The target is a PH domain-containing protein from Clostridium.

Target sequence: MEGVELINEMPKATIKTNGIGGSHYSIGYFKLEGYGNTPIYIYRNSSPYLKIKLKDTYVFINGEKPDITKEYYGEIKEAIKR

Starting nanobody, numbered sequentially along the chain: QVQLVQSGGGLVQAGGSLRLSCAASVRSFVVLIFGWYRQAPGKQRELVADISLGRLTNYADSGKGRFTISRDNAKNTVYLQMNRLKPEDTAVYYCHALLVSSSVSEAWGQGTQVTVSS

A model of the two together, with the target as the first chain:
Amino acid sequence: MEGVELINEMPKATIKTNGIGGSHYSIGYFKLEGYGNTPIYIYRNSSPYLKIKLKDTYVFINGEKPDITKEYYGEIKEAIKR
Amino acid sequence: QVQLVQSGGGLVQAGGSLRLSCAASVRSFVVLIFGWYRQAPGKQRELVADISLGRLTNYADSGKGRFTISRDNAKNTVYLQMNRLKPEDTAVYYCHALLVSSSVSEAWGQGTQVTVSS
């Protein structure tokens, strides 16, 4: 089942496989504890995060600020409901 | 049911520029990630660039510094600005979207030919 969760902390990354990490952003594919190799597009200095369940994997995304991320969450939940 | 409609492309001389566009045909969904992929004859389709809902961008090495991906969330449209084009950039370019409607799904555009002559 596909879905979206609002989470307060990112899973720990063990290895960067094909992505850009830094003080402000994590972008691309990272090996995450409990999730395997996973696409991430996050602003590191902003929580919460969206955990989005796909068929075979997850995607992690957020906005620049908490209010923006919560707005995204609301839009996604509304789209899923139809 | 979501269709991605591509525009742009065509024939250009080496050193030239092109801008590709791709619009989602239906509202009532959220595009989580737009991407541009390309496939040259005899090669596998490869990522060129992608951009998240939060506008974080990821670029493949082949176009890094020459290509810029952007998105207009109000129009559900993604763009690829390609500068300083090389013959090696010749390929069919496809837009891709990971999106949410009633569930999370993927959509692909029809493809557009980009040909860079020397």

All structures and binding effects described here are computed, not measured.

## Variant 1

What does D50Y + N58R do to the starting nanobody?

Prediction: Computed affinity falls, so the start remains the parent. In CDR2, Tyr50 touches target Ile27 and Tyr41 but lacks Asp50's hydrogen bond to Tyr41, while Arg58 reaches target Tyr25. The binder shifts, perhaps to fit the larger side chains, and loses CDR1 contacts.

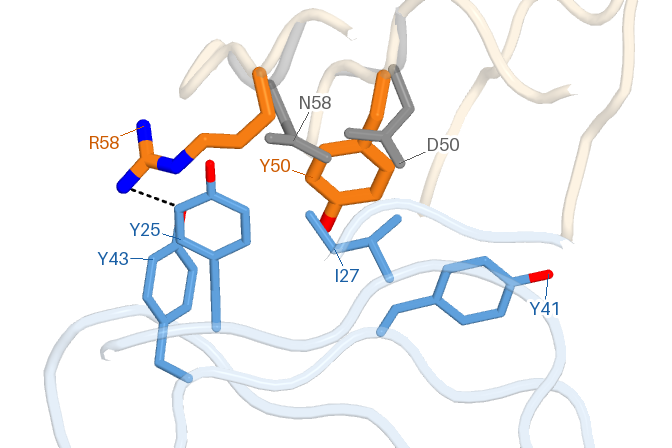
D50Y + N58R near target Tyr25, Ile27 and Tyr41, with the parent overlaid on the new pose (old side chains gray, new orange, target blue). Here and below, any dashes link polar atoms that lie close in one sampled model; a bond that most other predictions lack is treated as absent in the text.

## Variant 2

How does N58L + S102P fare?

Prediction: It is superior by the score and becomes the parent. Binder Leu58 rests against target Ile27, which asparagine only grazed. In CDR3, Pro102 keeps target Arg82 and adds Ile80. The extra nonpolar contact may outweigh the loss of binder Ser101's backbone hydrogen bond to Ile80.

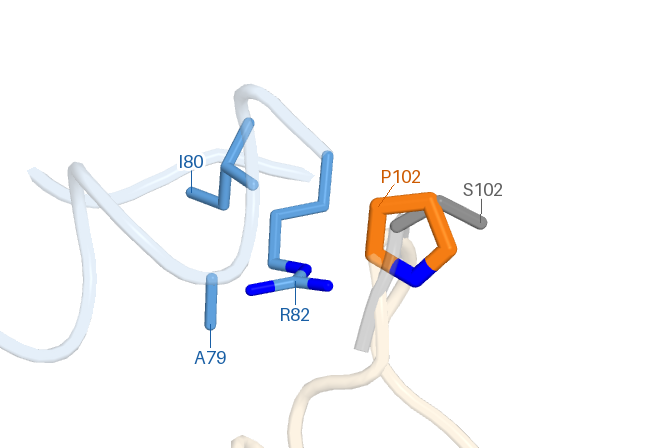
S102P beside target Ala79, Ile80 and Arg82.

## Variant 3

What follows from V30F + P102M?

Prediction: A weaker binder is expected. In CDR1, Val30 touches both Glu75 and Ile76 on the target helix, whereas Phe30 keeps only Glu75. Binder Met102 merely brushes proline's former partners, and binder Leu53 loses its backbone hydrogen bond to target Tyr72.

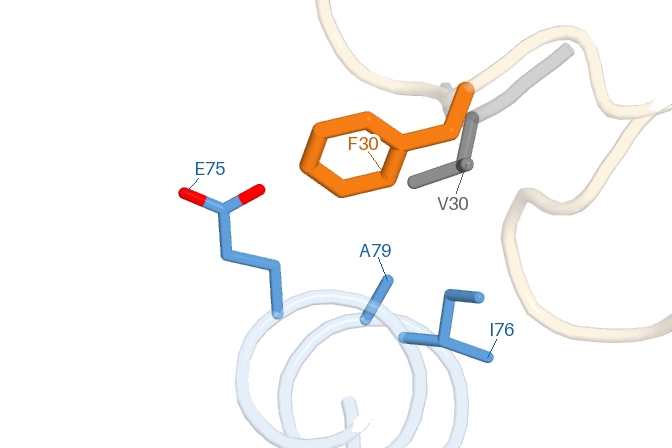
V30F beside target Glu75, Ile76 and Ala79.

## Variant 4

Where does V30T + V31I stand against the parent?

Prediction: Modelled affinity rises, and both changes carry forward. Binder Thr30 keeps only target Ile76, and position 31 has no stable contact before or after. The benefit may be indirect: neighboring Leu32 gains target Leu54 and Val59, and binder Ile33 gains target Pro39.

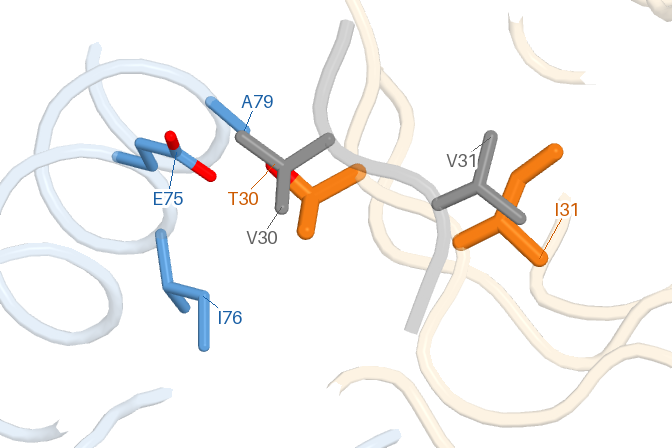
V30T + V31I near target Glu75, Ile76 and Ala79.

## Variant 5

What happens with F29R + S52G + L58P + S105I?

Prediction: The variant is far inferior by the score. Binder Gly52 gives up serine's contact with target Tyr41, Ile105 hardly reaches target Leu54, and Arg29 finds no steady partner. Binder Pro58 gains target Ile20, Tyr25 and Ile27, but the pose moves and binder Leu32 loses target Ile52 and Leu54.

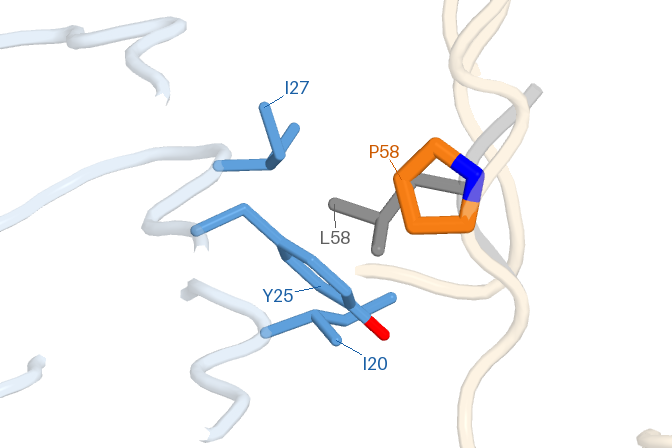
L58P near target Ile20, Tyr25 and Ile27, with the parent overlaid on the new pose.

## Variant 6

How does R55G + V100I + S101D + V104Q compare?

Prediction: This is expected to be a stronger binder, and it becomes the parent. In CDR3, the larger Ile100 adds target Ile76 to valine's Ala79 and Ile80, and Asp101's backbone hydrogen-bonds to target Glu2. Binder Gly55 and Gln104 make only glancing contacts. Binder Arg27 and Phe29 also settle against the target helix, so better helix coverage may contribute.

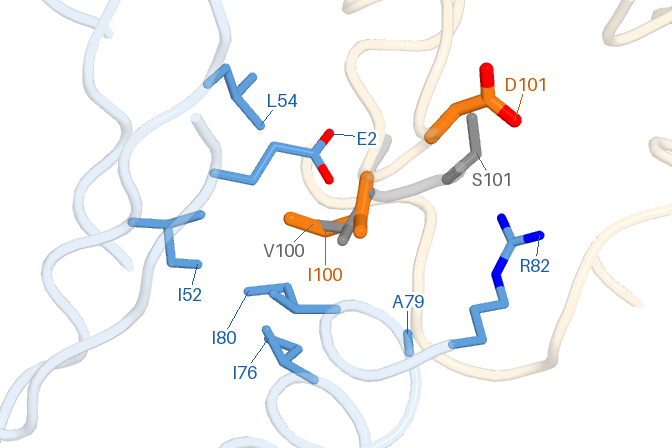
V100I + S101D near target Glu2, Ile76, Ala79 and Ile80.

## Variant 7

What comes of L56S + L58N + I100V + P102R?

Prediction: Computed affinity falls sharply, and no reliable pose emerges. In the parent, Leu56 lies against Tyr25, Ile27, Tyr41, Ile42 and Tyr43 on the target's strands. A small, polar serine would cover that hydrophobic patch poorly, although the other changes may share the blame.

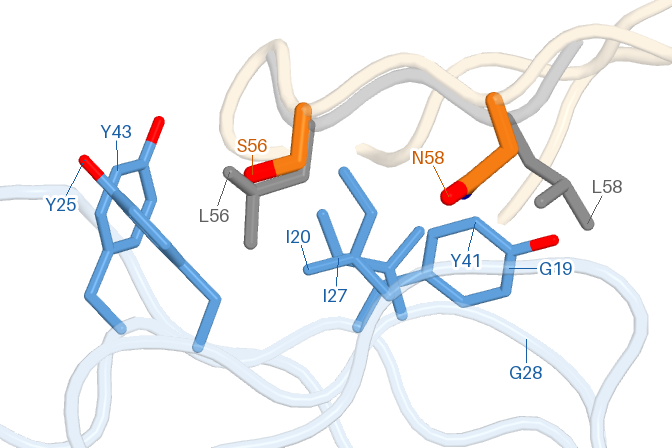
L56S + L58N overlaid on the parent's pose, near target Tyr25, Ile27, Tyr41 and Tyr43.

## Variant 8

What should we expect from S52W + D101R?

Prediction: A much weaker binder is expected, and it cannot be placed with confidence. The parent's Ser52 sits against target Tyr41, where tryptophan may not fit. Binder Arg101 also reverses the charge of a residue whose backbone bonds to target Glu2.

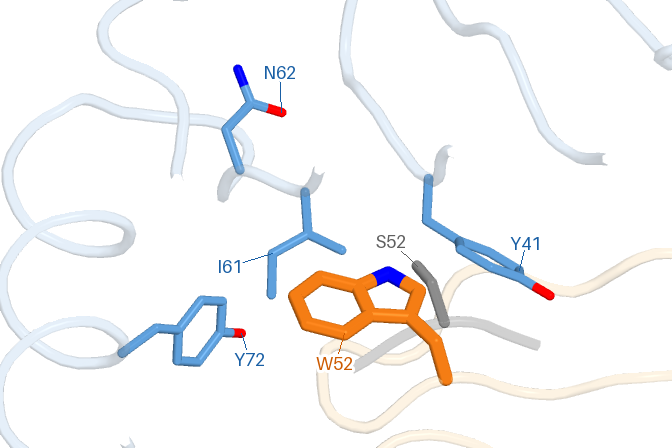
S52W near target Tyr41, Ile61 and Tyr72.

## Variant 9

What is the effect of L56N + S105T?

Prediction: By the score it is far inferior, with no dependable pose. The parent's Ser105 touches target Leu54 and hydrogen-bonds to the backbone of target Lys55. Since threonine keeps the hydroxyl, the likelier culprit is polar asparagine replacing binder Leu56 on the hydrophobic patch.

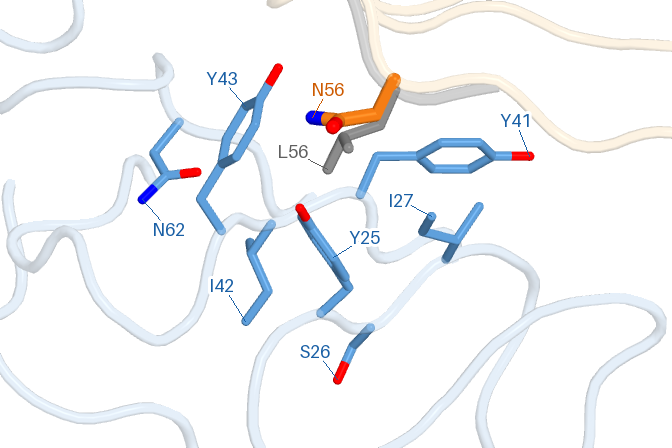
L56N overlaid on the parent's pose, near target Tyr25, Ile27, Tyr41 and Tyr43.

## Variant 10

How does L58N + D101S turn out?

Prediction: Modelled affinity is about level, and the parent stays. Binder Asn58 still touches target Ile27 and adds Tyr41. Binder Ser101 keeps the bond to target Glu2, plausibly because a backbone bond does not require aspartate. Some contacts elsewhere lapse without an evident net cost.

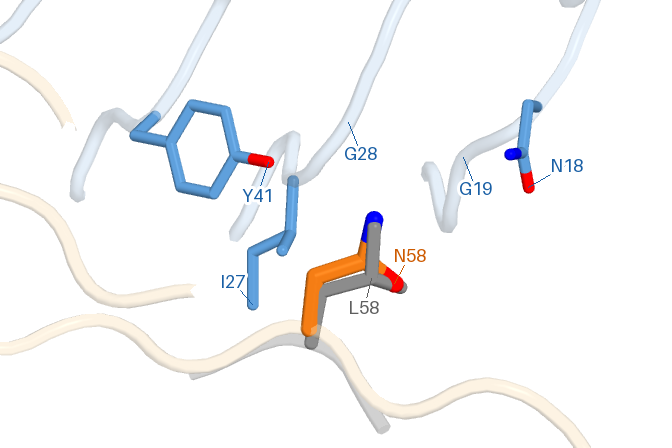
L58N beside target Ile27 and Tyr41.

## Variant 11

Where does F29Y + G54R + L56A + D101Q lead?

Prediction: Expected affinity falls steeply, and the pose is uncertain. Alanine removes most of binder Leu56's hydrophobic surface, while arginine may crowd the spot where binder Gly54 bonds through its backbone to target Tyr43. Neither effect is separated from the other changes.

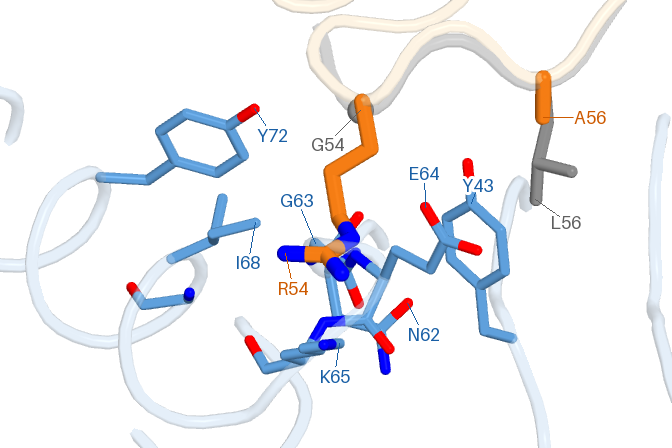
L56A + G54R overlaid on the parent's pose, near target Tyr43, Asn62 and Tyr72.

## Variant 12

What does L32R + L98I do?

Prediction: It is expected to bind far more weakly, and no trustworthy pose results. Binder Leu32 nestles among target Ile52, Leu54, Val59 and Ile61, where burying a charge is probably costly. Binder Leu98 only skims the target, and isoleucine is chemically the milder substitution.

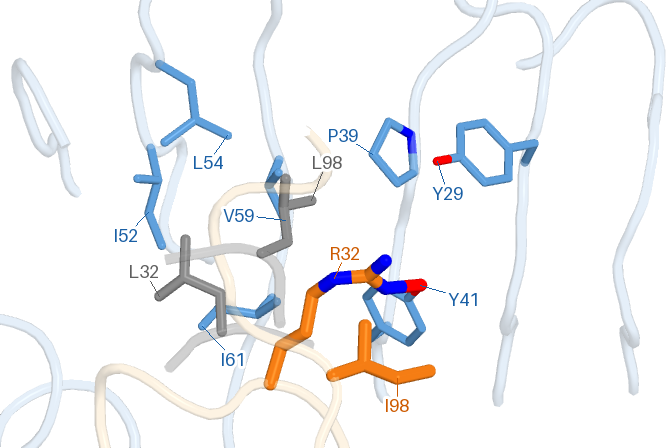
L32R + L98I near target Ile52, Leu54, Val59 and Ile61.

## Variant 13

How does R27E + L98P measure up?

Prediction: It is inferior by the score. Binder Arg27 forms a salt bridge with target Glu75 and touches Glu78 and Ala79. Glu27 holds none of these, plausibly repelled by the acidic helix. Binder Pro98 stays marginal at the interface but may distort CDR3's backbone.

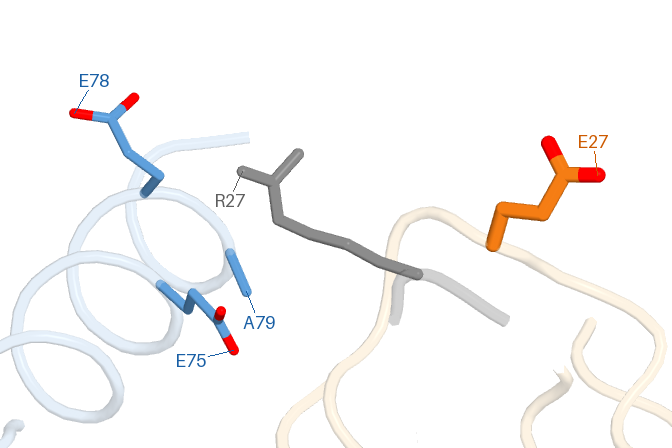
R27E near target Glu75, Glu78 and Ala79.

## Variant 14

What results from F29V + I100V?

Prediction: Computed affinity is essentially unchanged, so the parent is kept. Binder Val29 retains target Glu75 but not Tyr72, and Val100 retains target Ala79 and Ile80 but not Ile76. Smaller hydrophobic side chains seem tolerated here, at least together.

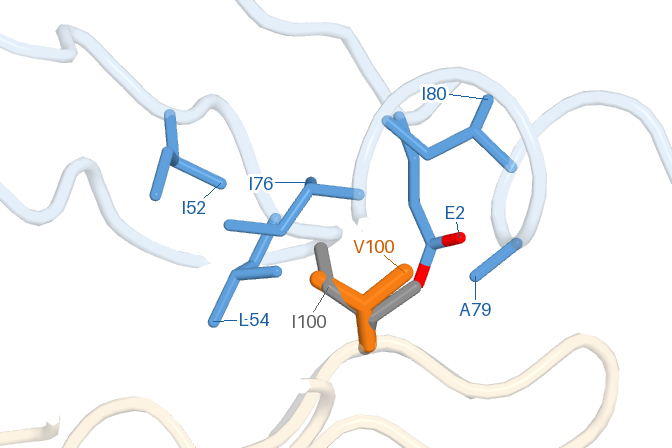
I100V beside target Ile76, Ala79 and Ile80.

## Variant 15

What about L98A + S103F?

Prediction: Modelled affinity falls a long way. Binder Ala98 loses leucine's light contacts, and Phe103 loses serine's backbone bond to target Lys55. Hydrogen bonds from binder Asp101 and Ser105 also disappear, suggesting a disturbance across CDR3.

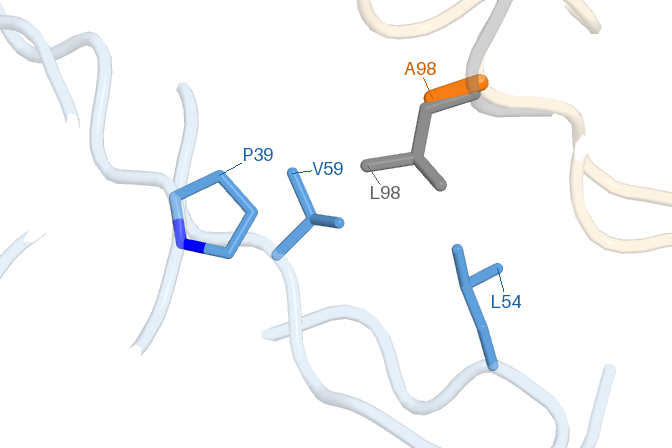
L98A near target Pro39, Leu54 and Val59.

## Variant 16

How does the binder respond to G54S + G55P?

Prediction: Weaker binding is expected. Binder Ser54 gains hydrogen bonds to target Asn62 and Tyr72, and Pro55 takes over Gly54's backbone bond to target Tyr43. However, binder Leu32 loses target Ile61, and CDR3 loses bonds to target Glu2 and Lys55. Reshaping this turn may harm the fit elsewhere.

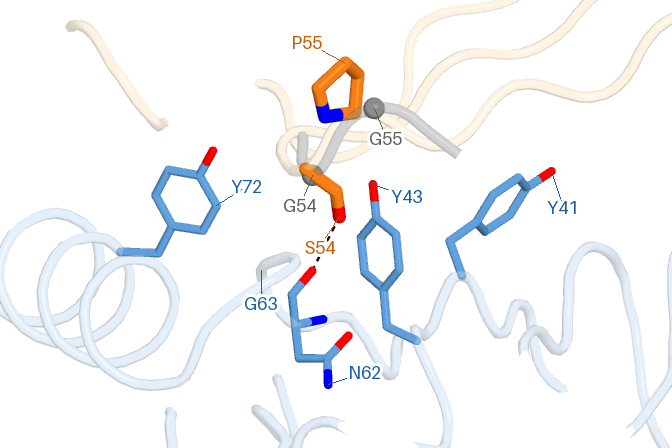
G54S + G55P near target Tyr43, Asn62 and Tyr72.

## Variant 17

Where does T30M + L53I land?

Prediction: The score marks it as inferior. Binder Met30 meets target Ala79 more fully than threonine, and Ile53 preserves leucine's contacts with target Ile61 and Tyr72. These local contacts do not explain the decline, though binder Arg27, Phe29 and Leu32 each lose some packing.

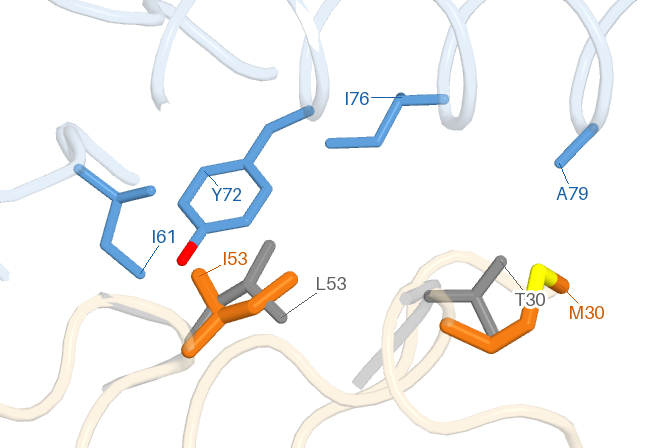
L53I + T30M near target Ile61, Tyr72 and Ala79.

## Variant 18

What does D50N + G55I + L56F + L99F bring?

Prediction: A far weaker binder is expected. Binder Phe56 keeps target Tyr41 and Tyr43 but loses Tyr25, Ile27 and Ile42, suggesting that shape matters as well as hydrophobicity. Binder Asn50 still hydrogen-bonds to target Tyr41 but no longer packs against it. Binder Ile55 gains target Tyr72, while Phe99 remains peripheral.

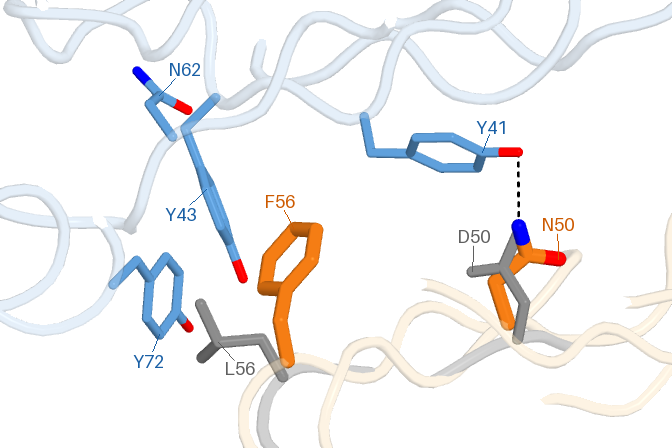
L56F + D50N near target Tyr41 and Tyr43, with the parent overlaid on the new pose.

## What this target wants

The best design is variant 6, far superior to the start by the score and with a confidently predicted interface. It carries T30 and I31 from V30T + V31I, together with R55G + N58L + V100I + S101D + S102P + V104Q.

Final sequence: QVQLVQSGGGLVQAGGSLRLSCAASVRSFTILIFGWYRQAPGKQRELVADISLGGLTLYADSGKGRFTISRDNAKNTVYLQMNRLKPEDTAVYYCHALLIDPSQSEAWGQGTQVTVSS

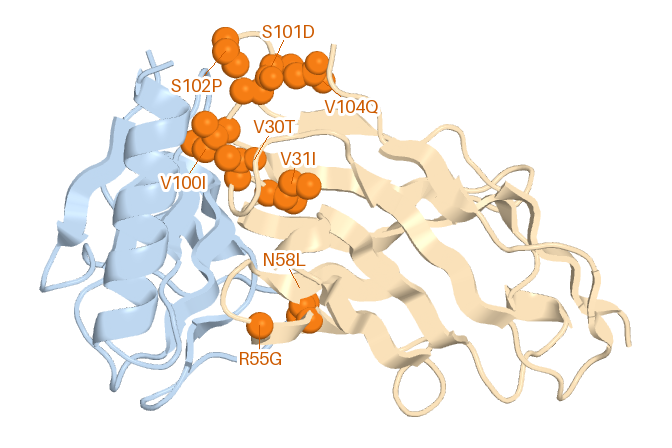
The final complex, with the target pale blue, the binder pale orange and side chains that differ from the start as orange spheres.

The predictions favor leucines at binder positions 32 and 56, each covering a hydrophobic patch on the target's strands. Every variant replacing either fares far worse, though always alongside other changes. In CDR2 they favor Asp50 and a small Ser52 against target Tyr41, Leu53 against target Ile61 and Tyr72, and glycines at 54 and 55.

Along the target helix, the favored binder offers a positive Arg27 to target Glu75 and hydrophobic side chains at 29 and 100, with some freedom of size. Its CDR3 keeps Leu98, along with Ser103 and Ser105 for hydrogen bonds to target Lys55.

The predictions argue against charged or small polar residues at the leucine anchors, bulk in the CDR2 turn, and an acid facing the acidic helix. New local contacts are not enough when established ones are lost elsewhere.